A tryptophan on a short stretch of helix marks this site on the target, a beta/gamma crystallin domain-containing protein from an unclassified Streptomyces. The binder was a 126-residue nanobody, numbered here sequentially and not by an antibody scheme.

Target sequence: MSGALMRGAGVAAVALLTTLATTLPAHAINRTDCGNRDDFLAVYTYDSHILCFANAGEVNVAIYQPMYIKTGNNVVRVRYRPGMNAPAIEAGVGKWSSYSFQQEWKLPLQPPHKLEWIKIH

Starting nanobody: QVQLVESGGGLVQAGGSLRLSCAVSGRISSTSATGWFRQAPGKEREFVATISRNGSIELYADSVKGRFTISRDTAKNMVFLQMNSLKIEDTALYYCAVLVDPSGRHGATASTYDYWGQGTQVTVSS

Folding the sequences together gives this model.
């Protein structure tokens, strides 16, 4: 009698919950502490913030006045707006590379409006 | 003196594909970028896509992302624009352009590009 109760509750609940719990290791792209690491995606802003991201995936963001990125050990795509009413631009950037959002050096300096989306491959 | 010759334009049905080619000749610095711009009648020239010389940086206008792919054959000094899932609003004269910059900068603003081709017409019909 007690073995059927333990078997039914333990097997069904543990197998379903454990299967769902053990399938959660899929890492989503996340903010992380930059530390002294250079292998993360690092986003630098004109207001002197450095935001680091790890793990493959994509995320919508609202990072204002983005200055440049360093991709570290990541192949990256980003979408950003050069100005508040400007069409968005999507950039693909390979590993161990820098990309300046202010690529228009022949024009007066104007901080880009917003980084809207990040993908790490 | 850099010369640019576009090819591959034409008439295509909506949902179809075209591949544009840009042959680049002449002296180009090692830090240049090559891109595509387009102009529909009565509209301003708009950015489409650009690729850095070594191919590590690709830029796309949001209106073409996921549909268009820029690529480069460095040995042949050619740049390509693969255009898939074409829409009527993609109808335009497509220009190849080169930005020469010793610092390797490039961008999406037409006025910063130094050399231009004559353009190739893309017409998307319903």
């Amino acid at each position: 009698m007690s073995g059927a109760l333990m078997r039914g509750a333990g097997v069904a609940a543990v197998a379903l919950l454990t299967t769902l719990a053990t399938t959660l290791p899929a890492h989503a792209i996340n903010r992380t502490d930059c530390g002294n690491r250079d292998d993360f995606l690092a986003v630098y802003t004109y207001d002197s913030h450095i935001l680091c991201f790890a793990n493959a995936g994509e995320v919508n963001v609202a990072i204002y006045q983005p200055m440049y990125i360093k991709t570290g050990n990541n192949v990256v795509r980003v979408r950003y707006r050069p100005g508040m009413n400007a069409p968005a631009i999507e950039a693909g950037v390979g590993k161990w590379s820098s990309y300046s959002f202010q690529q228009e050096w022949k024009l007066p300096l104007q901080p880009p409006h917003k980084l809207e989306w990040i993908k790490i491959h | 003196q850099v010369q640019l010759v576009e090819s591959g334009g034409g008439l295509v049905q909506a949902g179809g594909s075209l591949r544009l080619s840009c042959a680049v000749s002449g002296r180009i610095s090692s830090t240049s970028a090559t891109g595509w711009f387009r102009q529909a009648p009565g509209k301003e020239r708009e950015f489409v896509a650009t690729i850095s010389r070594n191919g590590s940086i690709e830029l796309y206008a949001d209106s073409v992302k996921g549909r268009f792919t820029i690529s480069r054959d460095t040995a042949k000094n050619m740049v390509f624009l693969q255009m898939n899932s074409l829409k009527i609003e993609d109808t335009a004269l497509y220009y190849c352009a080169v930005l020469v910059d010793p610092s390797g900068r490039h961008g999406a603003t037409a006025s910063t590009y130094d050399y231009w081709g004559q353009g190739t017409q893309v017409t998307v019909s319903s």

Every structure and outcome below reflects what a computer model predicted, and none was measured in a laboratory.

At the start, binder S56, E58, Y60 and D62 made backbone hydrogen bonds with target G94, G92, E90 and A88, pairing along a target strand. Binder I57 and L59, in CDR2, rested against target Y99. CDR3 reached the tryptophan, target W105, and its neighbours Q103, E104 and K106.

## R105H+G107L+A108R

The predicted affinity of R105H+G107L+A108R was far lower than that of the starting design. In CDR3, binder R105 had lain against target W105, while G107 grazed target Q103 and A108 grazed target I89 and E104. The mutant had no reliable pose. Larger side chains at two small positions may have crowded the loop, but no single edit could be blamed.

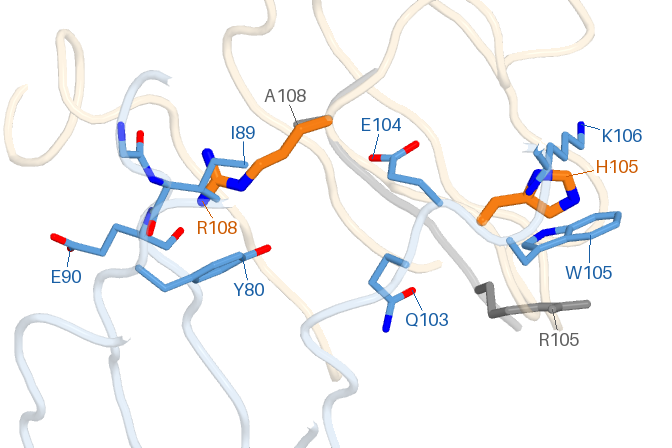
A108R and R105H, laid onto the earlier pose near target I89, E104 and W105, with old side chains gray, new ones orange and target residues blue. Each close-up shows one of several predicted models, with close polar atoms joined by dashes; the text follows the consensus of the predictions, so the two can differ.

## G104D

The binder with G104D was expected to bind less avidly than the running best, still the starting design. This CDR3 glycine had no steady target contact, and the mutant could not be placed with confidence, so contacts offered no explanation.

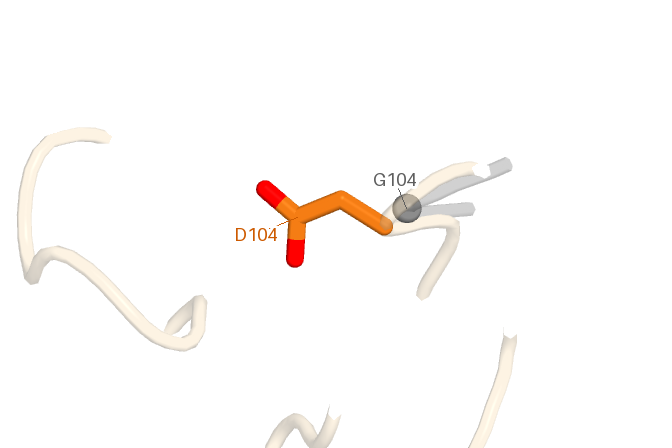
G104D, with no target residue close enough to be drawn.

## H106P

H106P made the binder far stickier toward the target in the model, and it became the running best. Binder H106, in CDR3, had made a backbone hydrogen bond to target Q103, whereas the proline held no lasting contact. Binder P102 settled against target W105, while binder K65 lost its salt bridge with target E90 and binder T109 stopped packing on target E104. Proline restricts the backbone, so the gain may have come from a better loop shape.

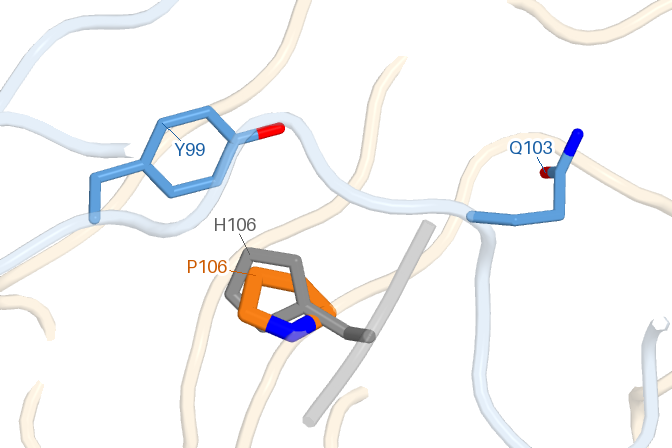
H106P near target Y99 and Q103.

## A108I

With A108I, the complex was predicted to form more readily, and the edit was carried forward alongside H106P. The isoleucine kept this CDR3 position's backbone hydrogen bond to target E104 and added packing against target I89. Binder framework residue F47 also met I89, while binder L59 drew away from it. The larger nonpolar side chain probably covered this hydrophobic spot better than alanine had.

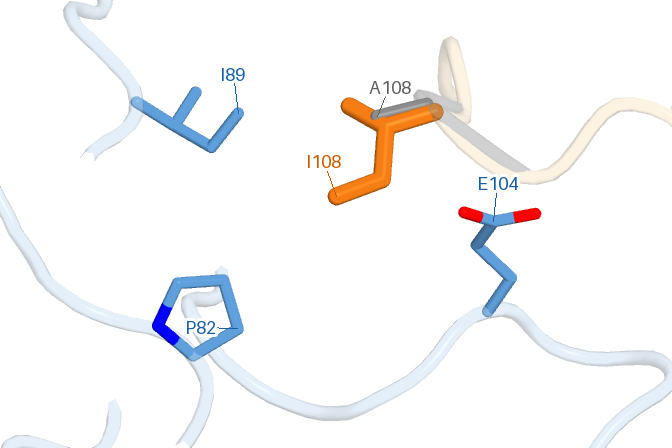
A108I beside target P82, I89 and E104.

## S56A

Mutant S56A had a computed affinity similar to that of the running best and was not kept. Both serine and alanine at this CDR2 position bonded to target G94 backbone to backbone, which suggested that the hydroxyl contributed little.

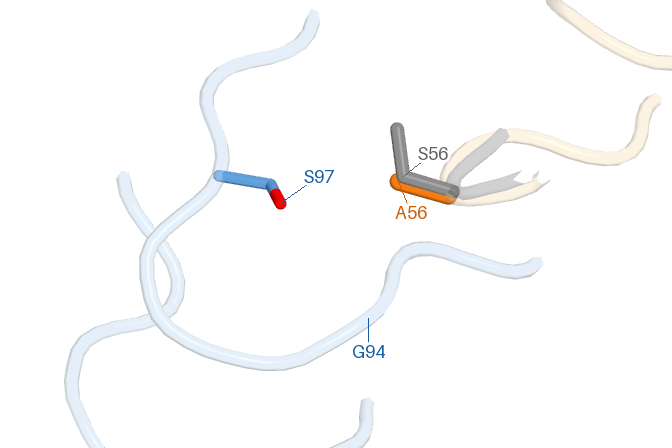
S56A beside target G94 and S97.

## G107S

The binder with G107S was predicted to bind far less avidly than the running best. The CDR3 glycine had brushed target E104, and serine made no steady contact. Binder R105 replaced P102 against target W105, and binder T109 came off target L107. The loop may have needed glycine's small size or backbone freedom, a reading consistent with the earlier mutant containing G107L.

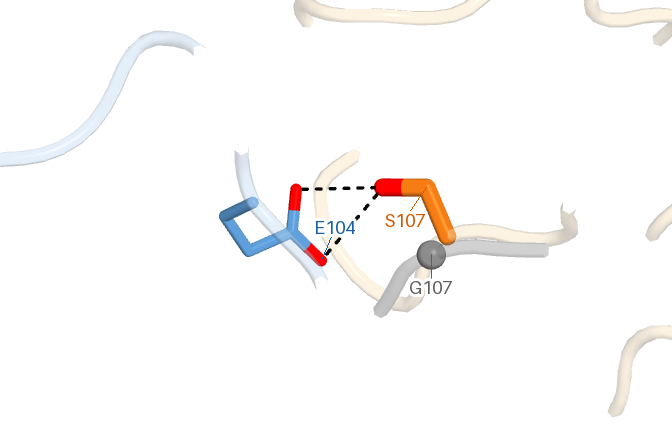
G107S near target E104.

## P102R

In the model, P102R left the binder less sticky toward the target. The CDR3 proline had lain against target W105, but arginine found no stable partner, and binder T109 and T112 both lost their packing on target L107. Losses so far along the chain suggested that the proline also helped shape the loop.

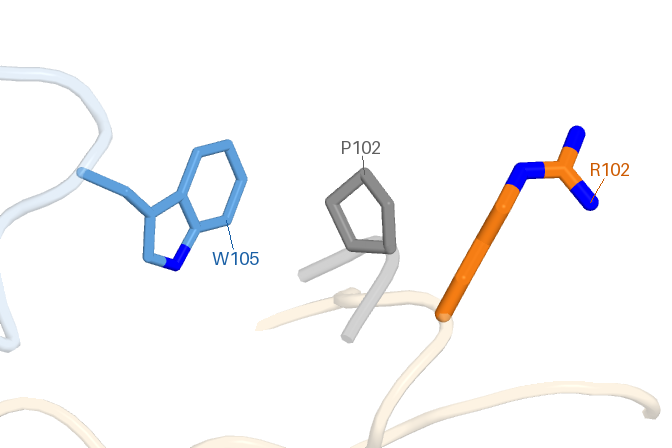
P102R near target W105.

## P102A

After P102A, the complex was expected to form less readily. Alanine also gave up the contact with target W105, where binder R105 moved in. Since a small neutral residue fell short too, arginine's size and charge were unlikely to be the whole problem.

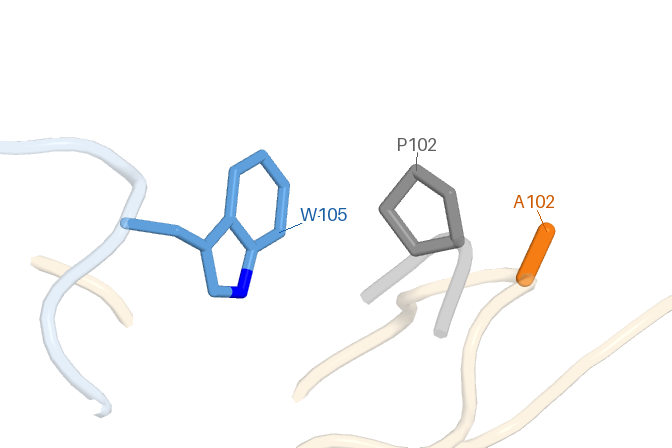
P102A near target W105.

## L59H

Predicted affinity for L59H was far lower than for the running best. Binder L59, in CDR2, had nestled against target A91 and Y99, right beside the paired backbones. Histidine yielded no dependable pose, perhaps because a flat, polar ring suited that nonpolar spot poorly.

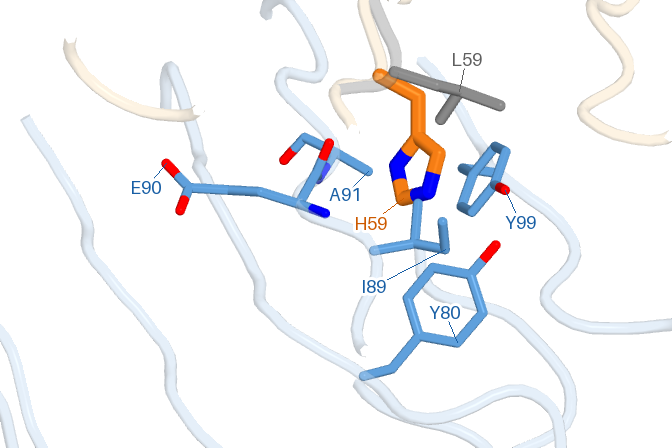
L59H, laid onto the earlier pose near target I89, A91 and Y99.

## L59Y

The binder with L59Y was expected to bind far less avidly than the running best. Again no trustworthy pose replaced the leucine's contacts with target A91 and Y99. Tyrosine offered plenty of surface for packing but was probably the wrong size and shape for the space.

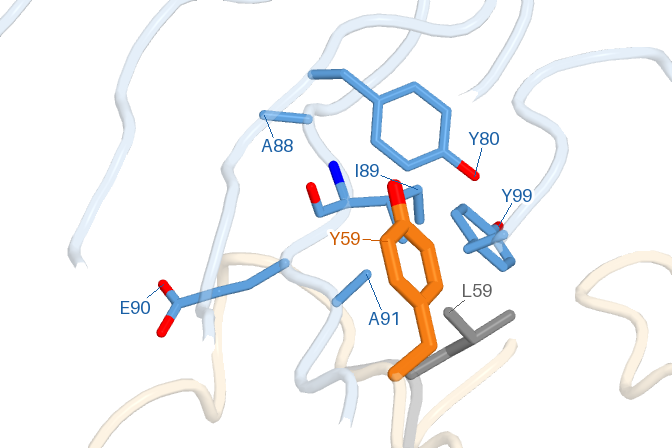
L59Y, laid onto the earlier pose near target I89, A91 and Y99.

## T112Y

T112Y rendered the modelled binder far less sticky. Like the CDR3 threonine, tyrosine packed against target K106 and L107, but the backbone hydrogen bond to K106 disappeared. Binder T109 also left target L107, and binder R105 moved onto target W105. The bulky ring may have held the loop too far out to keep that bond.

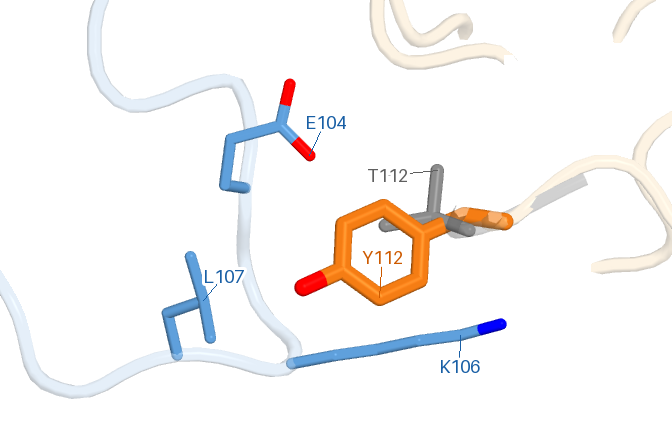
T112Y beside target E104, K106 and L107.

## L99V

With L99V, the complex was computed to form less readily. Binder L99, in CDR3, had only skimmed target W105 and K106, and valine skimmed K106 alone. The salt bridge between binder K65 and target E90 returned without rescuing the mutant. Such faint contacts did little to explain the decline.

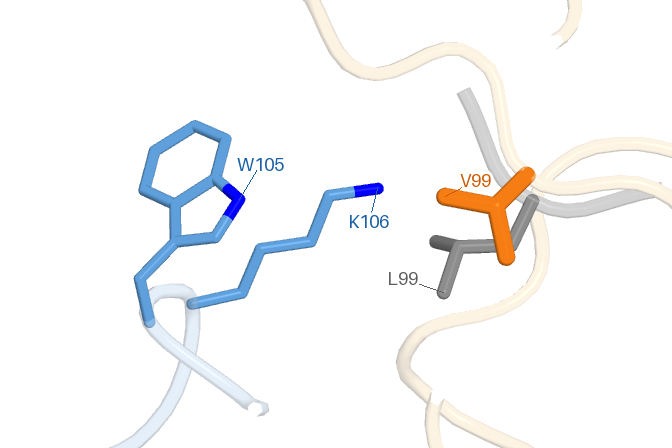
L99V near target W105 and K106.

## P102M

Mutant P102M had far lower predicted affinity than the running best. Methionine failed to hold the contact with target W105, which binder R105 took up. Charged, small and flexible nonpolar replacements had now all fallen short, pointing to proline's ring and backbone constraint as the useful features.

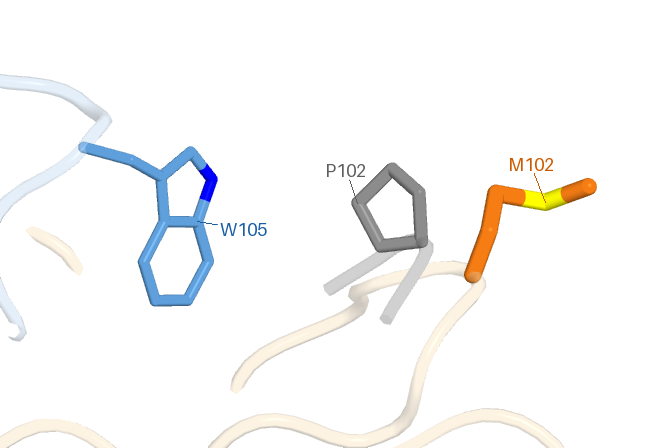
P102M near target W105.

## L59I

The binder with L59I was predicted to bind far less avidly than the running best. Isoleucine matches leucine in size and hydrophobicity but branches closer to the backbone, and even this change left the pose uncertain. Together with the histidine and tyrosine results, it implied that the space by target A91 and Y99 selected for leucine's shape.

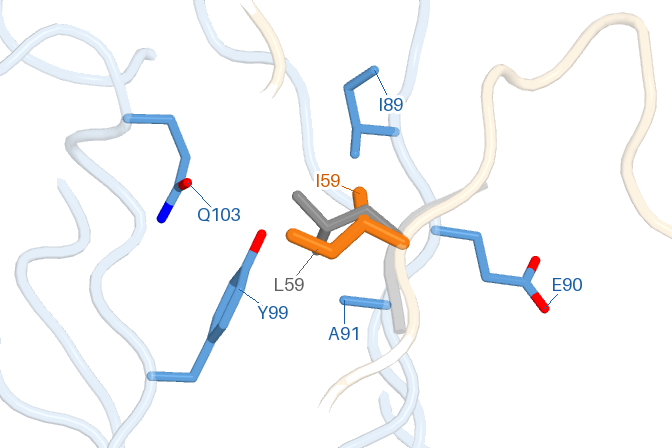
L59I near target I89, A91 and Y99.

## I57R+L99F+T112D

I57R+L99F+T112D made the binder far less sticky in the prediction. Binder I57 had rested on target Y99, L99 had lightly touched target W105 and K106, and T112 had bonded to target K106 while packing against it and L107. No credible pose emerged. Putting charges at two packing positions may have been costly, but the edits could not be separated.

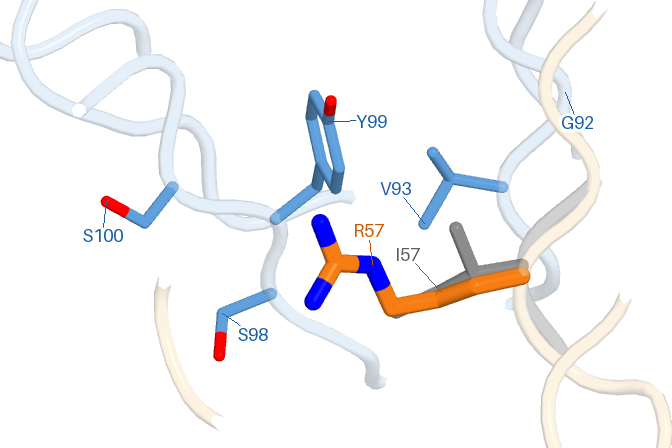
I57R, laid onto the earlier pose near target V93, S98 and Y99.

## T109K

After T109K, the complex was predicted to form far less readily. The CDR3 threonine had made backbone and side-chain hydrogen bonds to target E104 and packed on target L107. Lysine merely lay against E104, forming no salt bridge despite the opposite charge. Binder R105 replaced P102 on target W105, and binder T112 lost target L107. A long side chain apparently could not reproduce threonine's close fit.

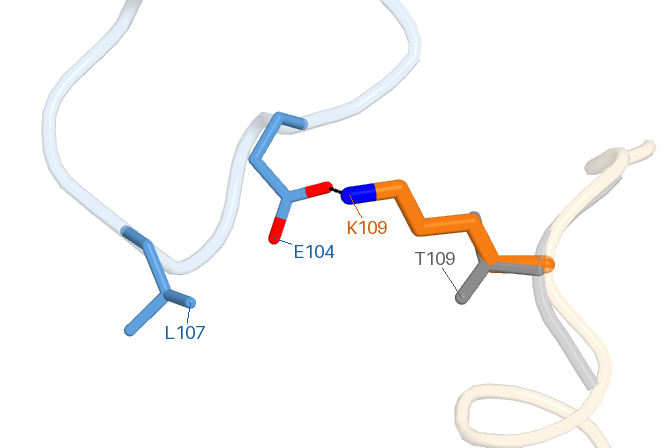
T109K beside target E104 and L107.

## L99D+G104D+R105S

The predicted affinity of L99D+G104D+R105S was higher than that of the running best, and all these CDR3 edits were kept. Binder D99 formed a salt bridge with target K106, which leucine had only grazed. Binder R105 had just reached target S100, whereas serine tucked against target Y99 and S100, hydrogen-bonding to the S100 backbone and making a backbone hydrogen bond to target Q103. Binder D104 had no steady contact.

Binder S103 replaced P102 against target W105, while binder I108 lost its backbone bond to target E104 and binder T109 lost its side-chain bond there. The new polar contacts plausibly outweighed these losses, but no edit could be credited individually. G104D had been unfavorable alone in the starting design, so it may have been tolerated here without helping.

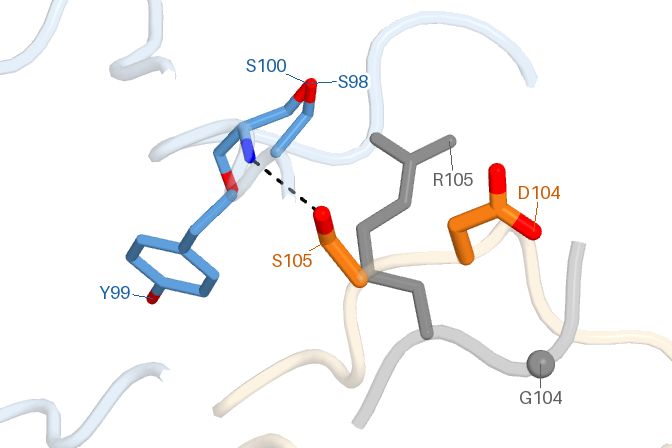
R105S and G104D, shown with target S98, Y99 and S100.

## The resulting design

The best design overall carried L99D+G104D+R105S+H106P+A108I, all in CDR3. It was predicted to bind far better than the start, with a confidently modelled interface.

Final nanobody: QVQLVESGGGLVQAGGSLRLSCAVSGRISSTSATGWFRQAPGKEREFVATISRNGSIELYADSVKGRFTISRDTAKNMVFLQMNSLKIEDTALYYCAVDVDPSDSPGITASTYDYWGQGTQVTVSS

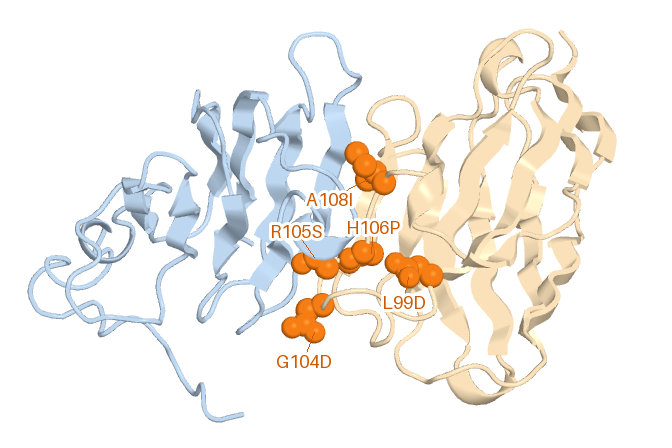
The whole final complex, with the target pale blue, the binder pale orange and side chains that differ from the start as orange spheres.

## What this target wanted

The predictions favored backbone pairing between binder S56, E58, Y60 and D62 and the target stretch from A88 to G94, with serine or alanine serving equally at binder position 56. Beside it they favored nonpolar packing: binder I57 on target Y99, L59 on target A91 and Y99, and I108 and F47 on target I89, with I108 also reaching target P82. Leucine at binder position 59 was especially hard to replace, even with its isomer.

In CDR3, the predictions favored residues likely to set the loop's shape, namely P102, P106 and G107, although neither proline touched the target steadily in the end. Binder D101 and S103 covered target W105, and the compact threonines T109 and T112 lay against target L107, with T112 also bonding to target Q103 and K106. An acid at binder position 99, facing target K106, and a small polar residue at binder position 105, by target S100, were favored as part of a combination.

The changes to avoid, on these predictions, were rings or early branching at binder position 59, replacing binder P102 or G107, shortening binder L99 to valine, and putting long or bulky side chains in place of the two threonines.